Tuning a minibinder against a GIY-YIG domain

The target was a GIY-YIG domain-containing protein, or possibly one domain of it: MNIWYVSIMANKSNSVLYIGCSNNIGERVKEHKFKVFPRSFRAKYNCDKLVYFEEHKSGAEASKRELQMKKWKREWKLNLIKEMNESGSDISMNWNLNFNKLRR

The starting design was a minibinder of 83 residues: QEPRPVLVLVHVDGEEEEDEEENEPIPLTQEQADELMEAIAGDPDVTDKGPAEEDDEVVGIDIWAKSRRARRRLRRIARRINQ

Modelled complex:
């Protein structure tokens, strides 16, 4: 079973939203927090907070959802975030992110 | 006043970033960026992608390709849309 995620990352002020579609959300959050891709737009805009995520059964379903969300006005995206994450804080703060595996 | 282009970068998942000249950002209009996102939806060569948005406008798109060959193919798609 290969679960995919649609996620929203944001900078500190939530002025920039970064919508991601990935089959390994934990690895992508680690890559972001450890700046593995420093030239990416995710890094350029400091989108280091995970403010929303949802699971999908396939990459095709996740991609369809991502395209749907991209068409939403910003207000609707912010409302979706607020429903799951009222404070707008980094959901991944408690996640077990093991940097040692990336260094080796 | 001309609208700002959407800049597209294609990365290779699992590899360090390439030299700037070999991986130069590809500029698209907002409409062309929408076309690109639809073209690559569900593409098996894409391991991750992410539009960055500010004030209801996409300002940059990251695409992570599974291999260097996949990156070349994905960059060709974006360049054809730019034409």
């Amino acid at each position: 079973m290969n679960i995919w995620y649609v996620s929203i990352m944001a900078n500190k002020s939530n002025s920039v939203l970064y919508i991601g579609c990935s089959n390994n959300i934990g690895e992508r959050v680690k890559e972001h927090k450890f700046k593995v891709f420093p030239r990416s737009f995710r890094a350029k805009y400091n989108c280091d907070k995970l403010v929303y995520f949802e699971e999908h059964k396939s990459g095709a379903e996740a991609s369809k959802r991502e395209l749907q969300m991209k068409k939403w006005k910003r207000e609707w995206k912010l409302n979706l975030i607020k429903e799951m994450n009222e404070s707008g804080s980094d959901i991944s703060m408690n996640w077990n992110l093991n940097f040692n595996k990336l260094r080796r | 006043q001309e609208p700002r282009p959407v800049l597209v970068l294609v990365h290779v998942d699992g590899e360090e970033e390439e030299d700037e000249e070999e991986n130069e950002p590809i500029p698209l209009t907002q409409e062309q960026a929408d076309e690109l996102m639809e073209a690559i939806a569900g593409d098996p060569d894409v391991t991750d992608k992410g539009p960055a948005e500010e004030d209801d406008e996409v300002v940059g798109i990251d695409i992570w390709a599974k291999s260097r060959r996949a990156r070349r193919r994905l960059r060709r798609i974006a360049r054809r849309i730019n034409q």

All structures and outcomes here came from a computer model, and real molecules may behave differently.

The binder's third strand paired with the target strand running from Leu17 to Cys21. On one side, the binder's sheet covered the target's Phe37 and Phe41, near the positively charged target residues Arg28, Arg39 and Arg42. On the other, its first helix met a target helix carrying Glu66, Leu67 and Lys70. Each binder mutant was compared with the parent sequence, meaning the best design up to that point.

The first mutant changed aspartate 48 to tyrosine, and computed binding fell sharply. On the binder's third strand, Asp48 had formed salt bridges with target Arg28 and Arg42. With tyrosine, the binder could not be placed reliably. Losing a negative charge beside those arginines was a likely cause.

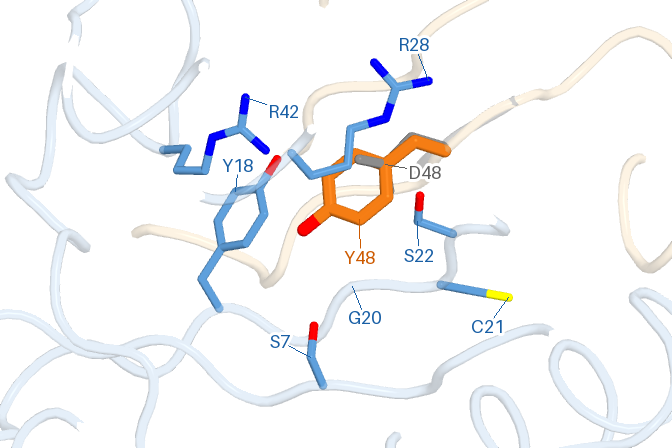
Aspartate 48 to tyrosine is overlaid on the parent's pose, with the old side chain gray, the new one orange, and target residues including Arg28 and Arg42 blue. Each close-up shows one of several predicted models, with close polar atoms joined by dashes; the text counts only contacts that most of the models share.

Glutamate 20 to tryptophan, together with valine 58 to glycine, was predicted to weaken binding greatly. The binder's loop residue Glu20 had only grazed target Arg39, as its Val58 had target Lys70. No convincing complex emerged. Glycine may have loosened the fourth strand, but neither edit was tested alone.

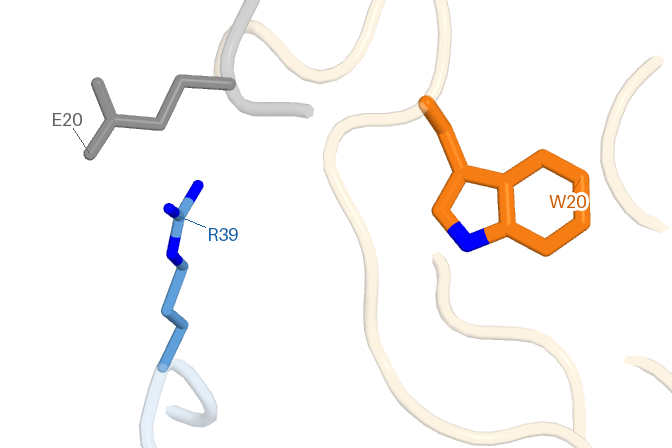
Glutamate 20 to tryptophan is overlaid on the parent's pose beside target Arg39.

A mutant combining glutamate 15 to methionine and isoleucine 61 to leucine was inferior by the score. Binder loop position 15 lost a faint contact with target Phe37, while position 61, on the fourth strand, still just brushed target Phe41. Such small changes offered no clear explanation.

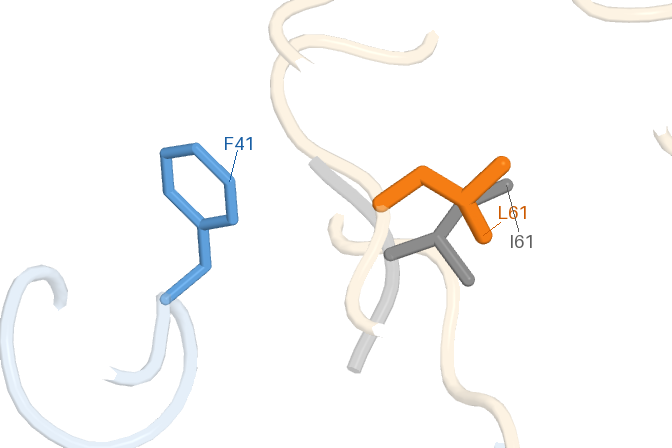
Isoleucine 61 to leucine is shown with target Phe41.

Next came aspartate 34 to glutamate, methionine 37 to aspartate and lysine 49 to histidine, which together were predicted to impair binding severely. On the binder's first helix, Asp34 had paired with target Lys70 and Met37 had rested against it. The binder's Lys49 had bonded to target Cys21, Ser63 and Glu66. The mutant's placement was uncertain, perhaps partly because a short, charged aspartate could not supply methionine's packing.

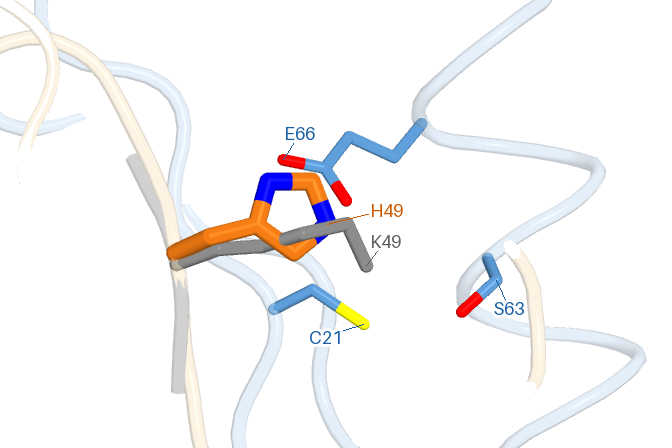
Lysine 49 to histidine is overlaid on the parent's pose near target Cys21, Ser63 and Glu66.

With threonine 47 to valine, computed binding dropped steeply. The binder's Thr47, on the third strand, had made only glancing contacts, including with target Asn23 and Arg28, yet valine left no dependable binding geometry. These side chains are similar in shape, so the hydroxyl may have mattered, though the contacts did not show how.

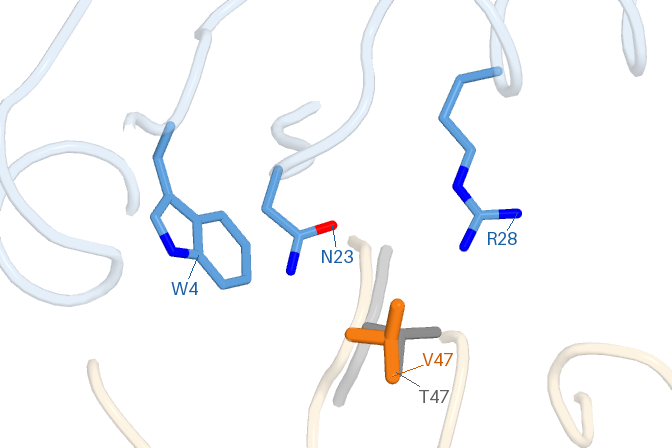
Threonine 47 to valine is shown with target Trp4, Asn23 and Arg28.

Tryptophan 64 to tyrosine was far inferior by the score. From the binder's fourth strand, Trp64 had lain against target Phe37, Ser40 and Arg42. The tyrosine mutant had no well-defined position on the target, and the old contacts did not reveal why.

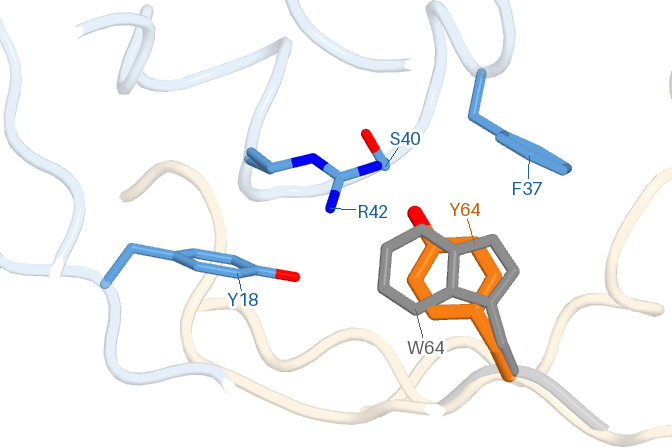
Tryptophan 64 to tyrosine is overlaid on the parent's pose near target Phe37, Ser40 and Arg42.

Tryptophan 64 to isoleucine was predicted to strengthen binding. The binder's Ile64 touched only target Phe37, while its Asp62 gained a salt bridge to target Arg42 and its Pro51 reached target Lys70. A compact, nonpolar side chain may have fitted here better than either large aromatic. This mutant became the parent sequence.

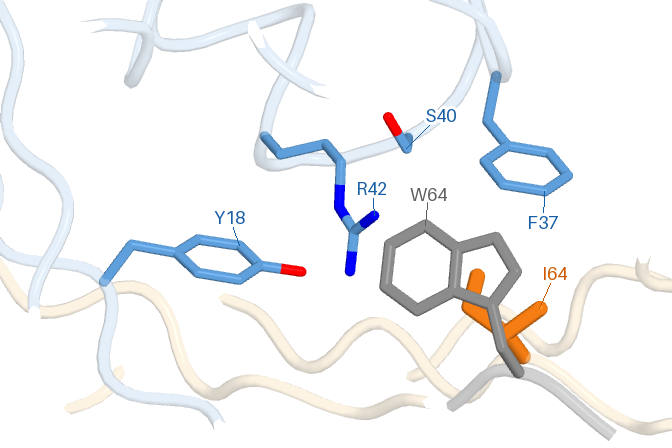
Tryptophan 64 to isoleucine is shown with target Phe37, Ser40 and Arg42.

Changing aspartate 62 to arginine sent computed binding far down. Besides its salt bridge, the binder's Asp62 had hydrogen bonded to target Tyr18 and to the target backbone at Phe41 and Arg42. Arginine gave no trustworthy complex, probably because a long, positive side chain could not replace a short hydrogen bond acceptor.

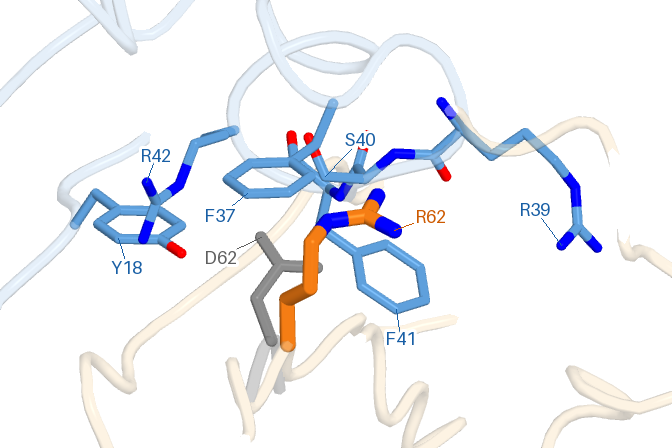
Aspartate 62 to arginine is overlaid on the parent's pose near target Tyr18, Phe41 and Arg42.

Aspartate 48 to alanine was predicted to impair binding heavily. The edit removed the partner of target Arg28 and Arg42, and the binder's placement again became uncertain. Since small and large neutral replacements had both fared badly, the missing carboxylate seemed a better explanation than crowding.

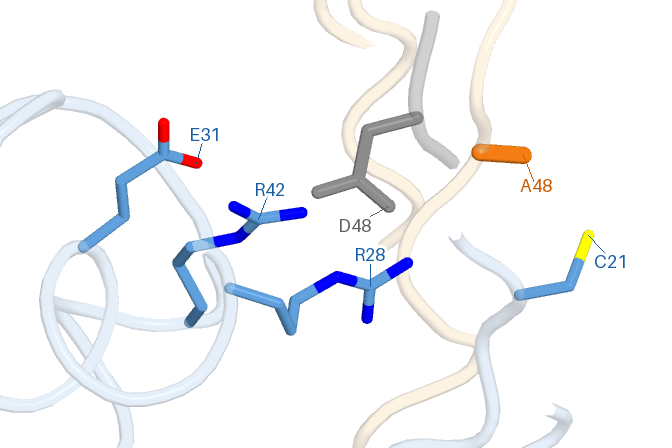
Aspartate 48 to alanine is overlaid on the parent's pose near target Arg28, Glu31 and Arg42.

Aspartate 19 to glutamate, aspartate 34 to tryptophan and glycine 50 to valine made a mutant that was much inferior by the score. The original residues had skimmed target Arg39, Lys70 and Ile19, respectively, and no reliable arrangement was found afterward. Valine might have crowded the paired strands, but its effect could not be separated from the others.

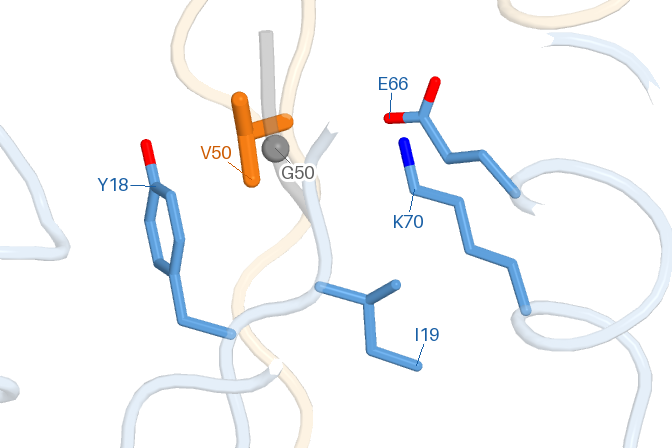
Glycine 50 to valine is shown with target Tyr18, Ile19, Glu66 and Lys70.

With leucine 7 to proline and leucine 9 to isoleucine, computed binding went up. Both positions, on the binder's first strand, still leaned on target Phe41, and the binder's Asn23 gained a backbone hydrogen bond to target Arg39. The pair may have subtly repositioned the strand and the following loop. Both edits entered the parent sequence.

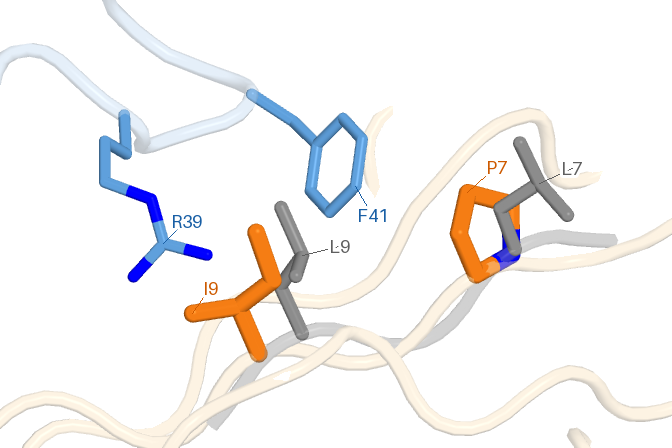
Leucine 7 to proline and leucine 9 to isoleucine are shown with target Arg39 and Phe41.

Glutamate 53 to serine left computed binding about level and was not kept. The binder lost a salt bridge to target Lys77 but preserved its backbone hydrogen bond with target Leu17. That charge pair apparently contributed little.

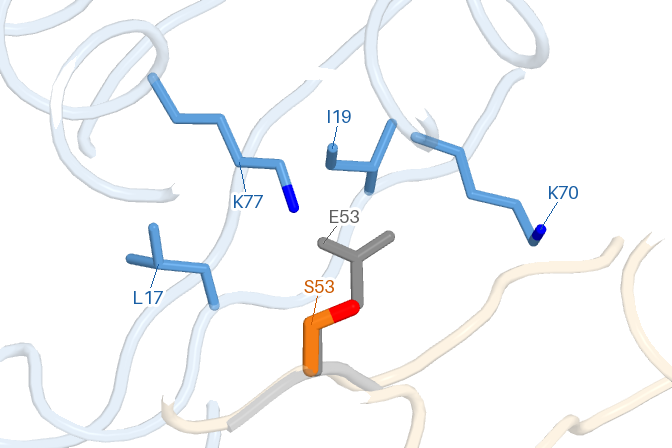
Glutamate 53 to serine is shown with target Leu17 and Lys77.

Histidine 11 to phenylalanine, lysine 49 to leucine and proline 51 to phenylalanine were together predicted to improve binding. The binder's Phe11 kept histidine's contacts with target Phe37 and Ser40. Its Leu49 traded a salt bridge with target Glu66 for packing against that residue, and bonded backbone to backbone with target Cys21. Its Phe51 retained the backbone bond to target Ile19 and spread its ring across target Ile19, Glu66 and Lys70. Even charged side chains have nonpolar stems, and covering them plausibly helped, although no single edit could be credited. All three were carried forward.

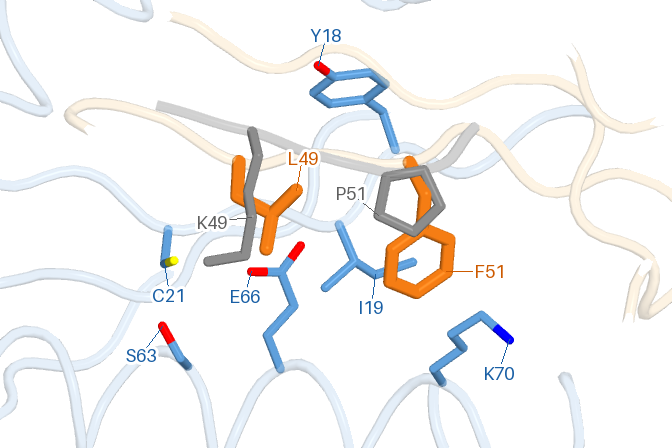
Lysine 49 to leucine and proline 51 to phenylalanine are shown with target Ile19, Cys21, Glu66 and Lys70.

Leucine 49 to alanine with phenylalanine 51 to leucine was predicted to weaken binding. The backbone hydrogen bonds survived, but both positions lost their packing against target Glu66, as did the binder's Met37. This suggested that side chain bulk here added something beyond strand pairing.

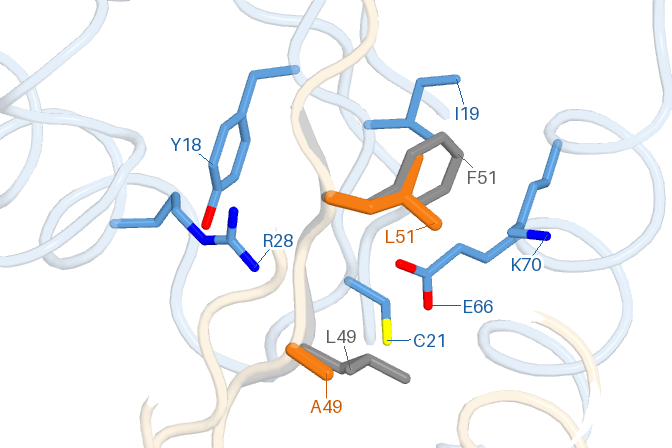
Leucine 49 to alanine and phenylalanine 51 to leucine are shown with target Ile19, Cys21, Glu66 and Lys70.

Glutamate 17 to aspartate plus alanine 78 to valine was roughly equal by the score, so the parent sequence stood. The shorter acid in the binder's loop still formed a salt bridge with target Arg39. Position 78, on the binder's second helix, had no lasting target contact either way.

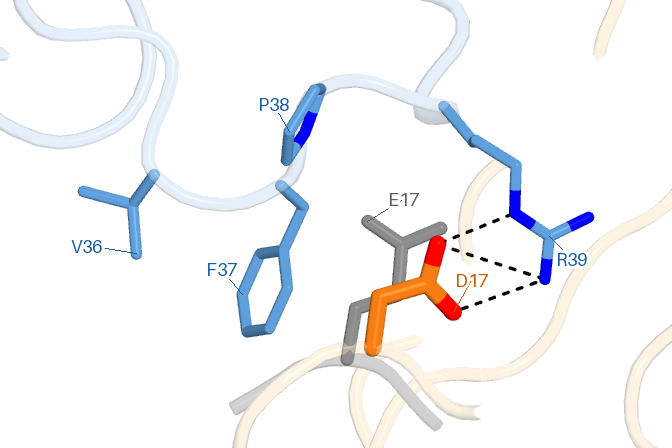
Glutamate 17 to aspartate is shown with target Phe37, Pro38 and Arg39.

Phenylalanine 11 to isoleucine lowered computed binding. The binder's Ile11 still touched target Phe37 and Ser40, while its Asp48 exchanged contacts with target Ser22 and Lys33 for a salt bridge to target Arg42. A flat ring may have matched target Phe37 better than a branched chain did from this position.

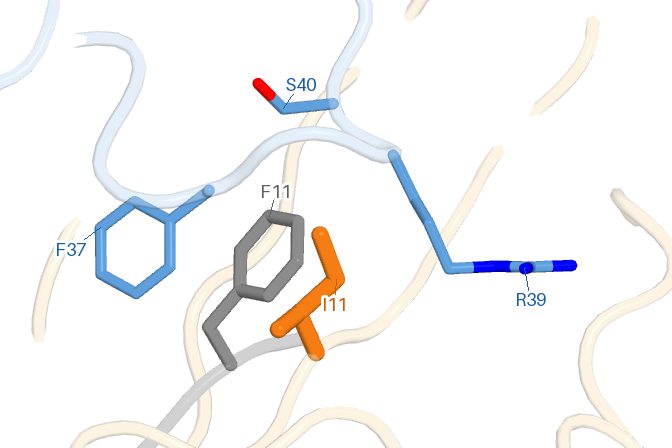
Phenylalanine 11 to isoleucine is shown with target Phe37, Arg39 and Ser40.

Glutamate 35 to arginine made little difference to computed binding and was not adopted. Neither side chain, on the binder's first helix, consistently reached the target, which probably explained why reversing the charge was tolerated.

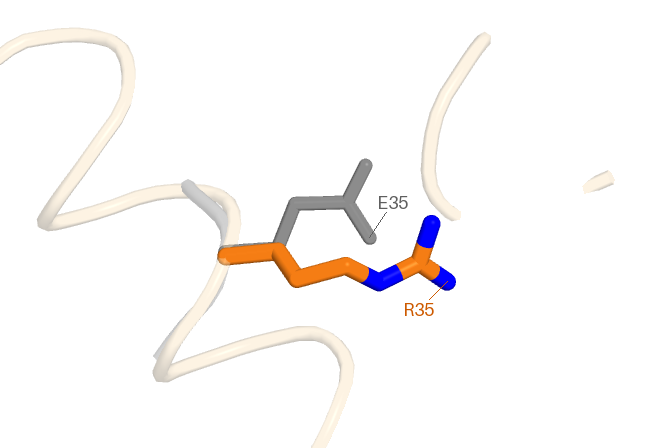
Glutamate 35 to arginine is shown with no target residue near enough to draw.

The best design, far superior to the start by the score, carried Pro7, Ile9, Phe11, Leu49, Phe51 and Ile64: QEPRPVPVIVFVDGEEEEDEEENEPIPLTQEQADELMEAIAGDPDVTDLGFAEEDDEVVGIDIIAKSRRARRRLRRIARRINQ

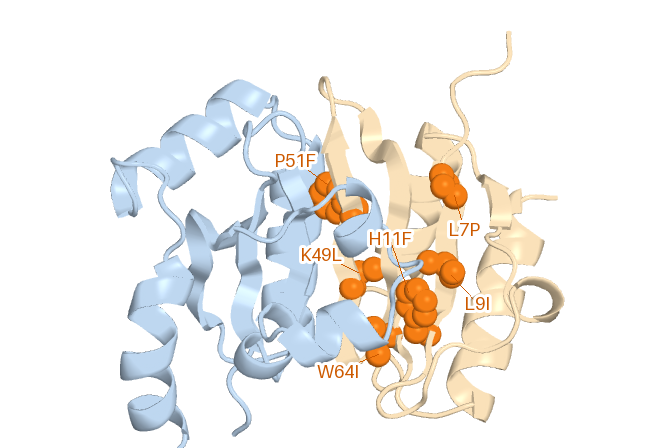
The final complex is shown with the target pale blue, the binder pale orange, and the side chains changed from the start as orange spheres.

So what did this target want? The predictions favored a binder strand paired with target Leu17, Ile19 and Cys21, bearing bulky nonpolar side chains at binder positions 49 and 51 to cover target Glu66 and Lys70. They favored aspartate at binder position 48, facing target Arg28, and at 62, bonded to target Tyr18 and the backbone of target Phe41 and Arg42. Around target Phe37 and Phe41, they preferred a nonpolar binder surface, with proline and isoleucine at 7 and 9, an aromatic ring at 11, and isoleucine at 64.

The predictions argued against replacing either of those aspartates or the binder's Thr47, shrinking positions 49 and 51 together, or putting tyrosine at 64. Charge was expected to matter far more at binder positions 48 and 62 than at 35 or 53.